Our target was a winged helix-turn-helix domain-containing protein from Bacilli. Its site spanned a helical surface and neighbouring loops and strands, mixing small hydrophobic side chains with charged ones.

Here is the target: MTNSLIARVKSHLARYERLTASHQPTETIEIDGINVDKRARKVFVLEEEQFFTTKEFDLLVYLMEHPNQVLSKEQLFQQVWGMEIYGGDVATVVVHIKKIREKMKQTGSSPLYIETIWGSGYRFNQQK

And the starting design, a helical minibinder of 64 residues: DPYADFTPSERFVIRILRSLLRSGLISKDNAAAAVARFVLGPNLSREDEESNRRVDAMLDVLGL

A model of the two together, with the target as the first chain:
């Protein structure tokens, strides 16, 4: 193996190590055309930033962190609203899902991102 | 008639919630939750495609 070849291998290994060390899956989420920056609390739909309220953001992130899993309204309420004293109504999850779908430009023609699983809850769909 | 597609019960709820919203007696979040409970029932158990469309329509006309 020549010195030039050894140098090229070392360069590729260093690049690989730099890329894997800089990878922080808990800080960003990308599923299809939806990009979330968790540190900045920003959401991009097809590269266009969309404004999400605090609860809308937290609800979307929780769904995207559990792709292709059916999550009940009660589970979503508990995880996103937590133990907020005198808080809320589980019905607010239905309203927040509607708002999130509108901001993701999800039309009624396709359950592209968030699908309602009747009688069970909601699922964030991720295509292979 | 912007309310032509609503049932009499839906129109009544819309009218009441609009009045409460305009007077500041109900928050937007609480009004939206009330719509959801009206359509889906107190246990949210009547959720299906049609009922979700009814929720969406009522929220839209209320500006919620």
């Amino acid at each position: 193996m020549t010195n030039s070849l050894i140098a090229r291998v070392k360069s590729h290994l260093a690049r690989y190590e730099r890329l894997t060390a800089s990878h922080q899956p808990t800080e960003t989420i990308e599923i299809d055309g939806i990009n979330v920056d968790k540190r900045a609390r920003k959401v991009f739909v097809l590269e266009e930033e969309q404004f999400f309220t605090t609860k809308e953001f937290d609800l979307l992130v929780y769904l995207m962190e559990h792709p292709n899993q059916v999550l009940s309204k009660e589970q979503l309420f508990q995880q996103v609203w937590g133990m907020e004293i005198y808080g809320g109504d589980v019905a607010t999850v239905v309203v927040h899902i509607k708002k999130i779908r509108e901001k993701m430009k999800q039309t009624g023609s396709s359950p592209l991102y968030i699908e309602t699983i009747w009688g069970s809850g909601y699922r964030f769909n991720q295509q292979k | 008639d912007p309310y032509a597609d609503f049932t009499p019960s839906e129109r009544f709820v819309i009218r009441i919630l609009r009045s409460l919203l305009r007077s500041g007696l109900i928050s937007k979040d609480n009004a939206a939750a009330a719509v959801a409970r009206f359509v889906l029932g107190p246990n949210l158990s009547r959720e299906d495609e049609e009922s979700n469309r009814r929720v969406d329509a009522m929220l839209d006309v209320l500006g919620l």

Every structure and binding outcome you will meet here was computed, not measured.

## Candidate 1

We began with proline in place of Ala36 in binder helix 2 and tyrosine in place of Leu59 in helix 3, which came out behind the start in the prediction. Ala36 had grazed target Ala91, and Leu59 had rested against target Lys98. Now no reliable binding arrangement emerged. Proline may have disturbed the helix, but either swap could have been responsible.

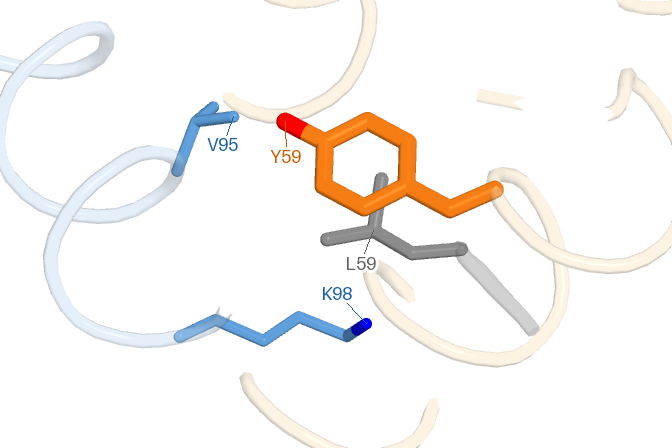
Tyrosine (orange) in place of the binder's Leu59 (gray), with target Val95 and Lys98 (blue). Each close-up shows one of several predicted models, with close polar atoms joined by dashes; the text goes by what most predictions agree on, which may be fewer bonds.

## Candidate 2

With tyrosine in place of Leu40 in helix 2, the modelled interface improved. Leucine had scarcely reached target Val94, whereas the larger ring lay against it, probably filling space better. Elsewhere, binder Asp29 gained a hydrogen bond to target Trp81, despite nearing the like-charged Glu84, and binder Asn30 gained one to target Gly87's backbone. This became the running best.

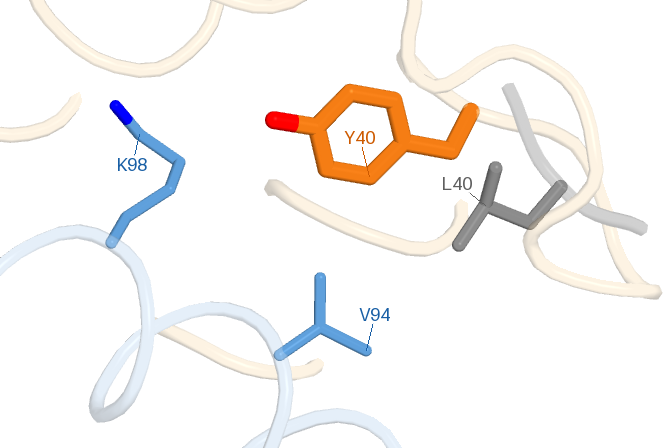
Tyrosine in place of Leu40, with target Val94 and Lys98.

## Candidate 3

Isoleucine in place of Arg37 in helix 2 and glutamate in place of Asn52 in helix 3 made a far poorer predicted binder. Arg37 had leaned on target Asp89 and Ala91, forming a salt bridge with the aspartate, while Asn52 had brushed target Lys98. The candidate could not be placed confidently, perhaps for want of that bridge.

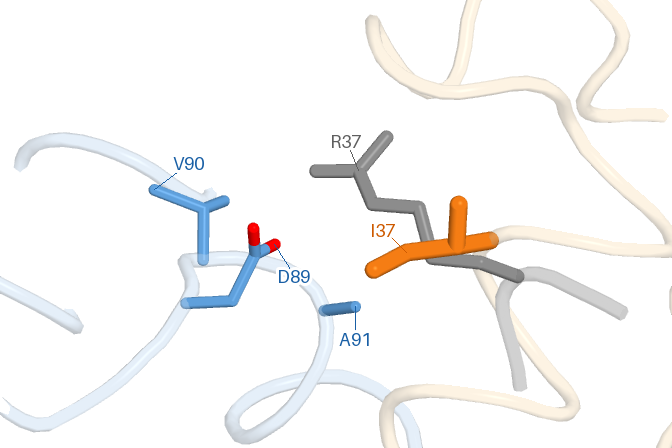
Isoleucine in place of Arg37, with target Asp89, Val90 and Ala91.

## Candidate 4

Next came tryptophan in place of Tyr40, and tyrosines in place of loop residue Leu44 and helix 3's Asp56. The modelled interface deteriorated sharply. On the target, Tyr40 had contacted Val94, Leu44 had met Lys73 and Ala91, and Asp56 had paired with Lys98. Placement became uncertain, possibly through crowding.

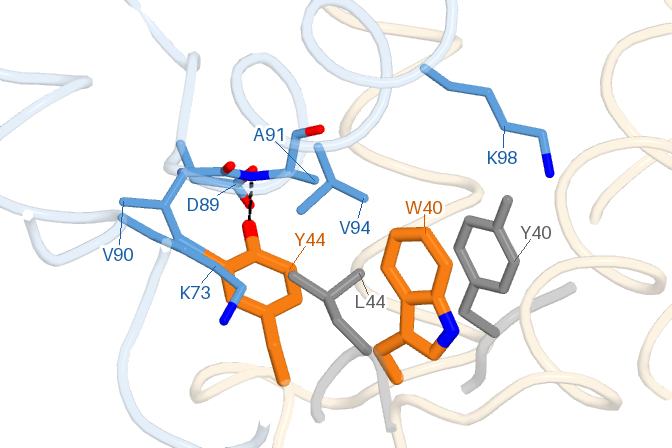
Tyrosine in place of Leu44 and tryptophan in place of Tyr40, with target Lys73, Ala91 and Val94.

## Candidate 5

Glutamate in place of Ala32 in helix 2 was predicted to boost binding. It kept alanine's contact with target Val95 and added a salt bridge to target Lys99. That charge pairing apparently outweighed the loss of binder Leu64's backbone hydrogen bond to the same lysine. The swap was carried forward.

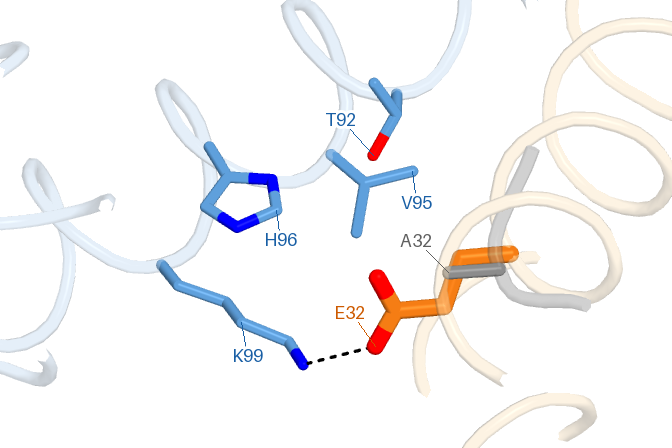
Glutamate in place of Ala32, with target Val95 and Lys99.

## Candidate 6

Glutamate in place of Asn30, histidine in place of Glu32 and phenylalanine in place of Leu44 came out far behind in the prediction. Asn30 had skimmed the target's Gly87 loop, Glu32 had bridged to its Lys99, and Leu44 had nestled against its Lys73, Ala91 and Val94. Without a trustworthy new complex, the cause stayed unresolved.

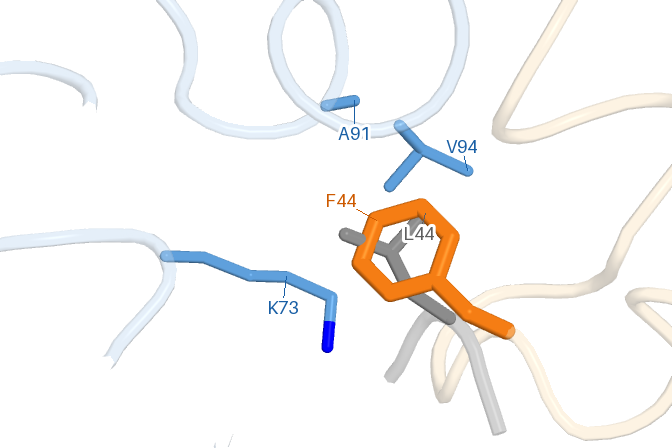
Phenylalanine in place of Leu44, with target Lys73, Ala91 and Val94.

## Candidate 7

Aspartate in place of loop residue Ser45, histidine in place of Asn52 and serine in place of Asp56 gave a better predicted binder. Positions 45 and 52 still only grazed target Trp118 and Lys98, respectively. Asp56 had formed a salt bridge with Lys98 but sat near the target's negative Glu102; neutral serine hydrogen-bonded to both. Relieving repulsion may have helped, though no swap was isolated. All three joined the running best.

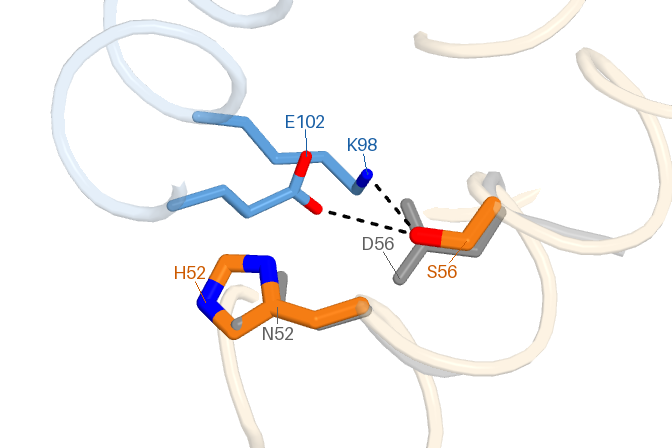
Serine in place of Asp56 and histidine in place of Asn52, with target Lys98 and Glu102.

## Candidate 8

In helix 2, glutamine in place of Asp29 and lysine in place of Glu32 were predicted to be very harmful. The acids had supplied a hydrogen bond to target Trp81 and a salt bridge to target Lys99. No dependable arrangement remained, and lysine facing lysine plausibly contributed.

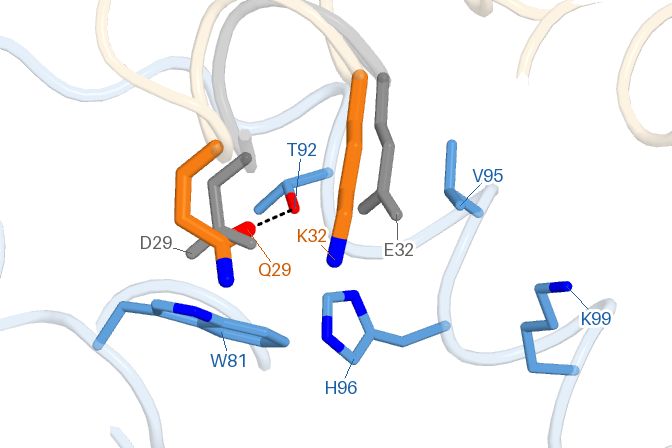
Glutamine in place of Asp29 and lysine in place of Glu32, with target Trp81 and Lys99.

## Candidate 9

What about asparagine in place of Asp29 and glutamine in place of Glu32? They were predicted to diminish binding greatly. Gln32 still touched target Val95, but the Lys99 bridge and Asp29's bond to target Trp81 vanished, although binder Leu64 regained its backbone bond. These amides roughly preserved shape, suggesting that charge mattered at one or both positions.

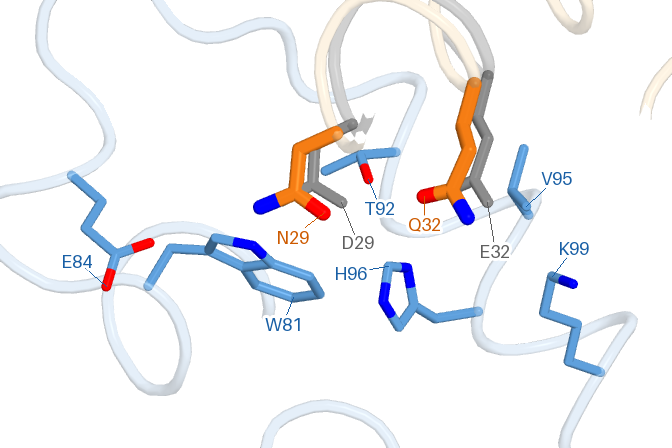
Glutamine in place of Glu32 and asparagine in place of Asp29, with target Trp81, Val95 and Lys99.

## Candidate 10

With tyrosine in place of Arg37, the modelled interface deteriorated badly. The ring still lay against target Asp89 and Ala91, but a hydrogen bond replaced the salt bridge, and binder Ala33 lost contact with target Thr92. A neutral partner for Asp89 seemed a poor substitute for a positive one.

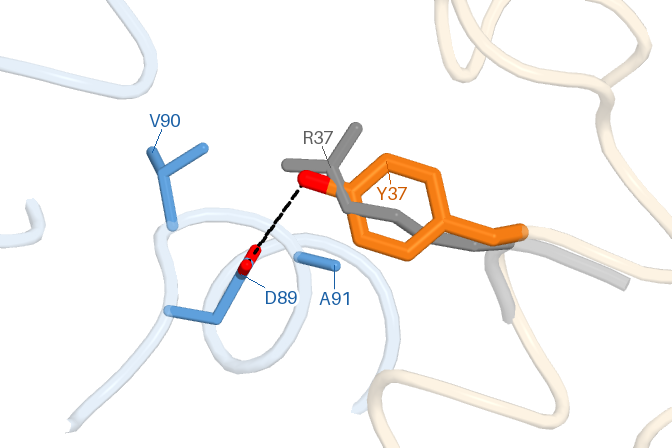
Tyrosine in place of Arg37, with target Asp89, Val90 and Ala91.

## Candidate 11

Tyrosine in place of Glu32, glutamine in place of Ala33 and leucine in place of Asp45 produced a much poorer predicted binder. Glu32 had paired with target Lys99, and little Ala33 had fitted against target Asp89, Ala91 and Thr92. The binder now sat differently: Tyr32 met target Ala40 and Arg41, Gln33 hydrogen-bonded to that arginine, and position 45 left target Trp118. Lost charge and added bulk may have disfavored the original fit.

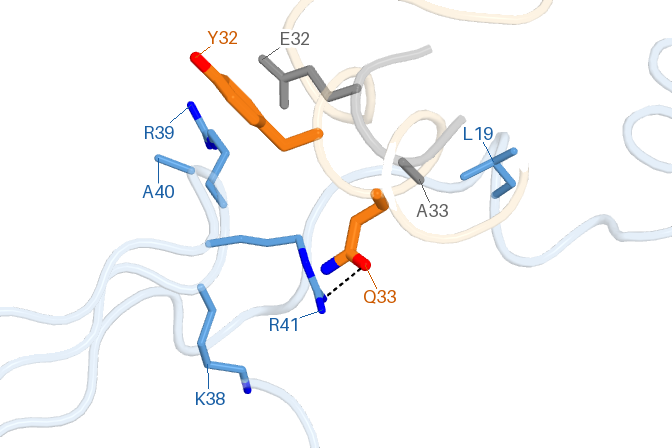
Tyrosine in place of Glu32 and glutamine in place of Ala33, with target Ala40 and Arg41 and the old binder overlaid on the new pose.

## Candidate 12

Phenylalanine in place of Asn30 and tyrosine in place of Leu44 fell far behind in the prediction. Asn30 had bonded to target Gly87's backbone, and Leu44 had contacted target Lys73, Ala91 and Val94. No convincing complex formed; either the missing polar group or the bulkier loop residue might explain that.

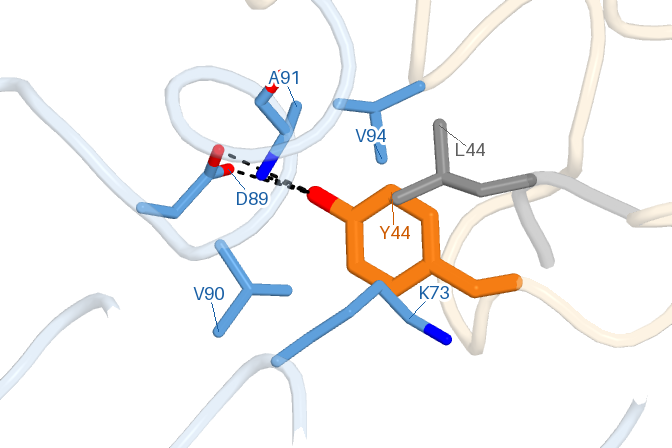
Tyrosine in place of Leu44, with target Lys73, Ala91 and Val94.

## Candidate 13

Phenylalanine in place of Arg37 was predicted to be severely harmful. It preserved contact with target Asp89 and Ala91 but offered no salt bridge. As with tyrosine, covering this surface without complementing its charge appeared insufficient.

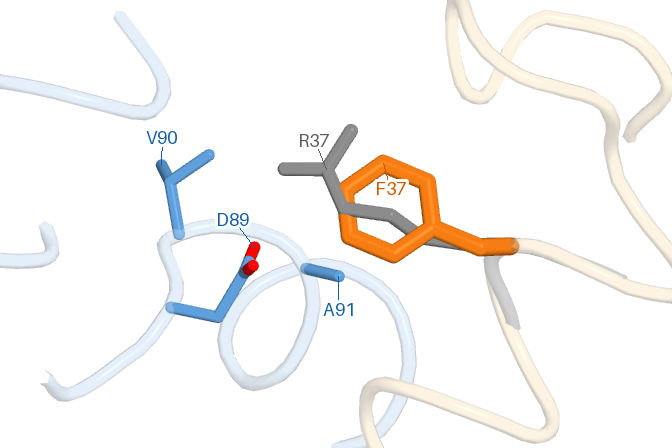
Phenylalanine in place of Arg37, with target Asp89, Val90 and Ala91.

## Candidate 14

Valine in place of loop residue Glu47 left predicted binding about level and was not kept. On the target, glutamate had touched Val94 and Trp118, formed a salt bridge with Arg101, and hydrogen-bonded to Thr116 and Tyr122. Valine retained only Trp118, and binder Arg37 lost its packing against target Asp89. The contacts did not explain why this cost so little.

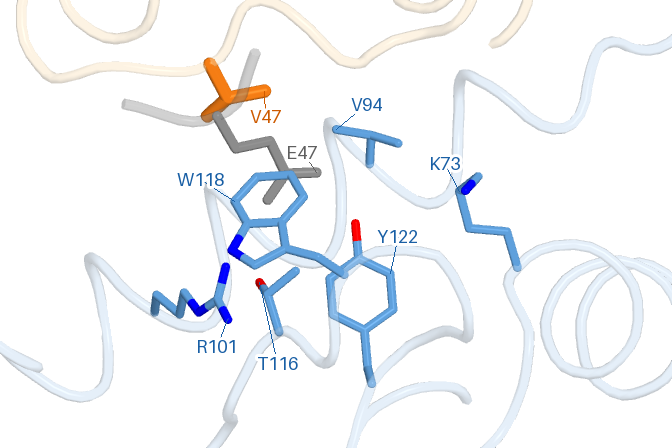
Valine in place of Glu47, with target Arg101, Thr116, Trp118 and Tyr122.

## Candidate 15

Alanine in place of Ile14 in helix 1 and glutamate in place of Lys28 in helix 2 came out ahead in the prediction. Neither position steadily touched the target before or after, but binder Glu32 gained a hydrogen bond to target Thr92. The benefit was presumably indirect, and both swaps were kept.

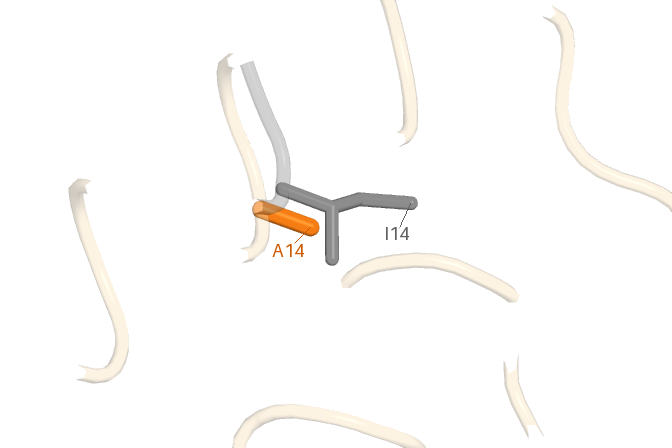
Alanine in place of Ile14, with no target residue near enough to draw.

## Candidate 16

Isoleucine in place of Ala33 and glutamine in place of Arg37 were predicted to diminish binding steeply. Both original residues had pressed against target Asp89 and Ala91, and the new binder's position was unreliable. Losing arginine's charge again was a plausible cause, as was crowding by isoleucine.

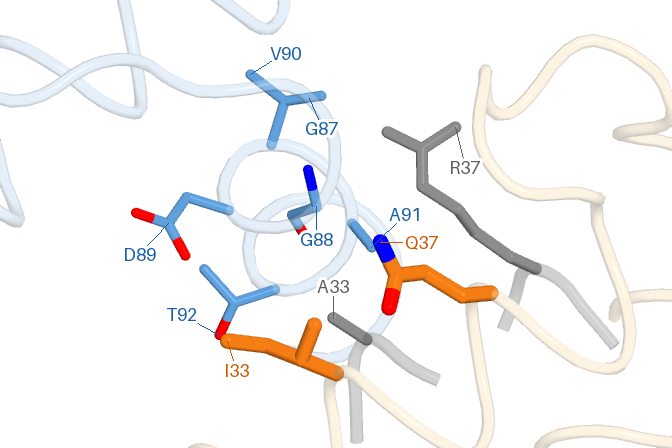
Isoleucine in place of Ala33 and glutamine in place of Arg37, with target Asp89, Ala91 and Thr92.

## Candidate 17

Phenylalanine in place of Leu44, this time alone, made a far poorer predicted binder. Like leucine, it contacted target Lys73, Ala91 and Val94, yet binder Glu32 lost its bond to target Thr92. The ring may have shifted the fit, though the contacts hardly explained so large a decline.

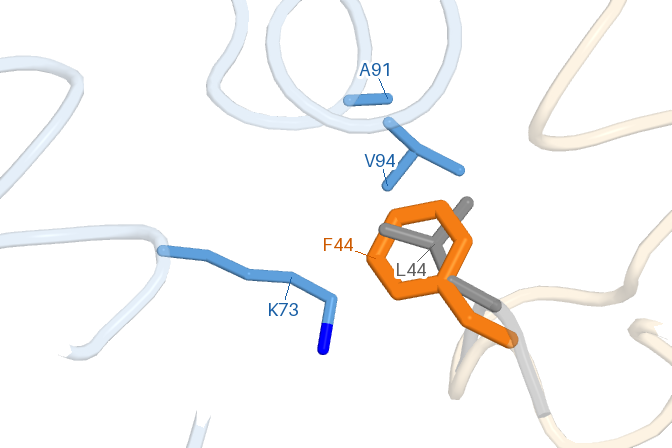
Phenylalanine in place of Leu44, with target Lys73, Ala91 and Val94.

## Candidate 18

With threonine in place of Asn30 and phenylalanine in place of helix 3's Val55, the modelled interface deteriorated greatly. Position 55 kept target Lys98 and added Val95, while the binder's loop gained contacts with target Val90 and Tyr122. But binder positions 29, 30 and 32 lost their hydrogen bonds to target Trp81, Gly87 and Thr92, which apparently mattered more.

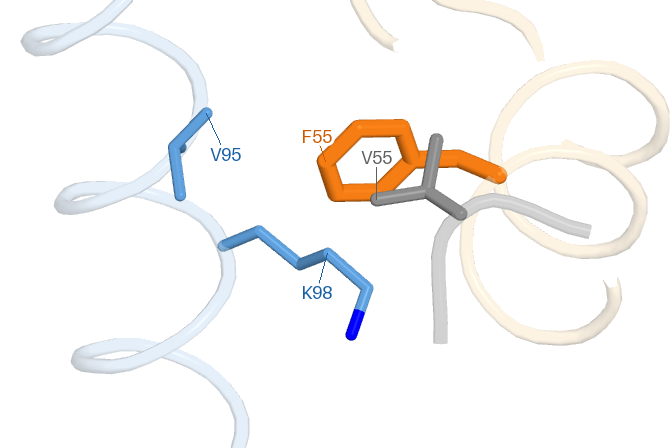
Phenylalanine in place of Val55, with target Val95 and Lys98.

## What the predictions favored

The overall best was candidate 15, a far better predicted binder than the start, with a confidently modelled interface.

Its sequence was: DPYADFTPSERFVARILRSLLRSGLISEDNAEAAVARFVYGPNLDREDEESHRRVSAMLDVLGL

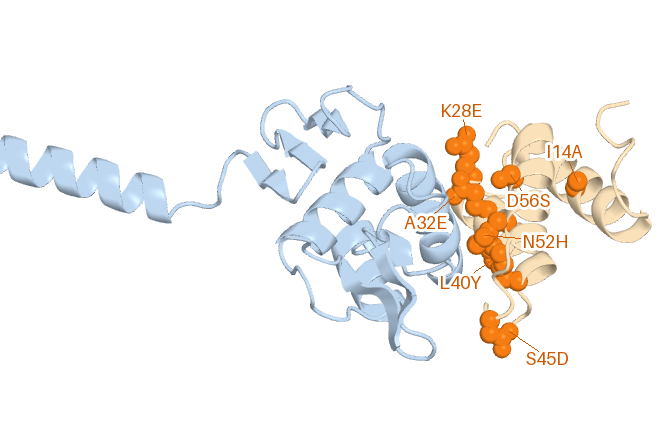
The final complex, with the target pale blue, the binder pale orange and side chains differing from the start as orange spheres.

So what did this target want? The predictions favored an interface carried largely by binder helix 2, with complementary charges: Glu32 for target Lys99 and Arg37 for target Asp89. Around them sat hydrogen-bonding Asp29 and Asn30 for target Trp81 and Gly87, small Ala33 beside target Ala91, and aromatic Tyr40 on target Val94. Beyond that helix, they favored aliphatic Leu44 in the loop and, less certainly, compact Val55 and neutral, polar Ser56 beside target Lys98.

They argued against removing the charge at binder position 37, neutralizing 29 and 32 together, putting an aromatic ring at 44, or gaining packing at the expense of helix 2's hydrogen bonds.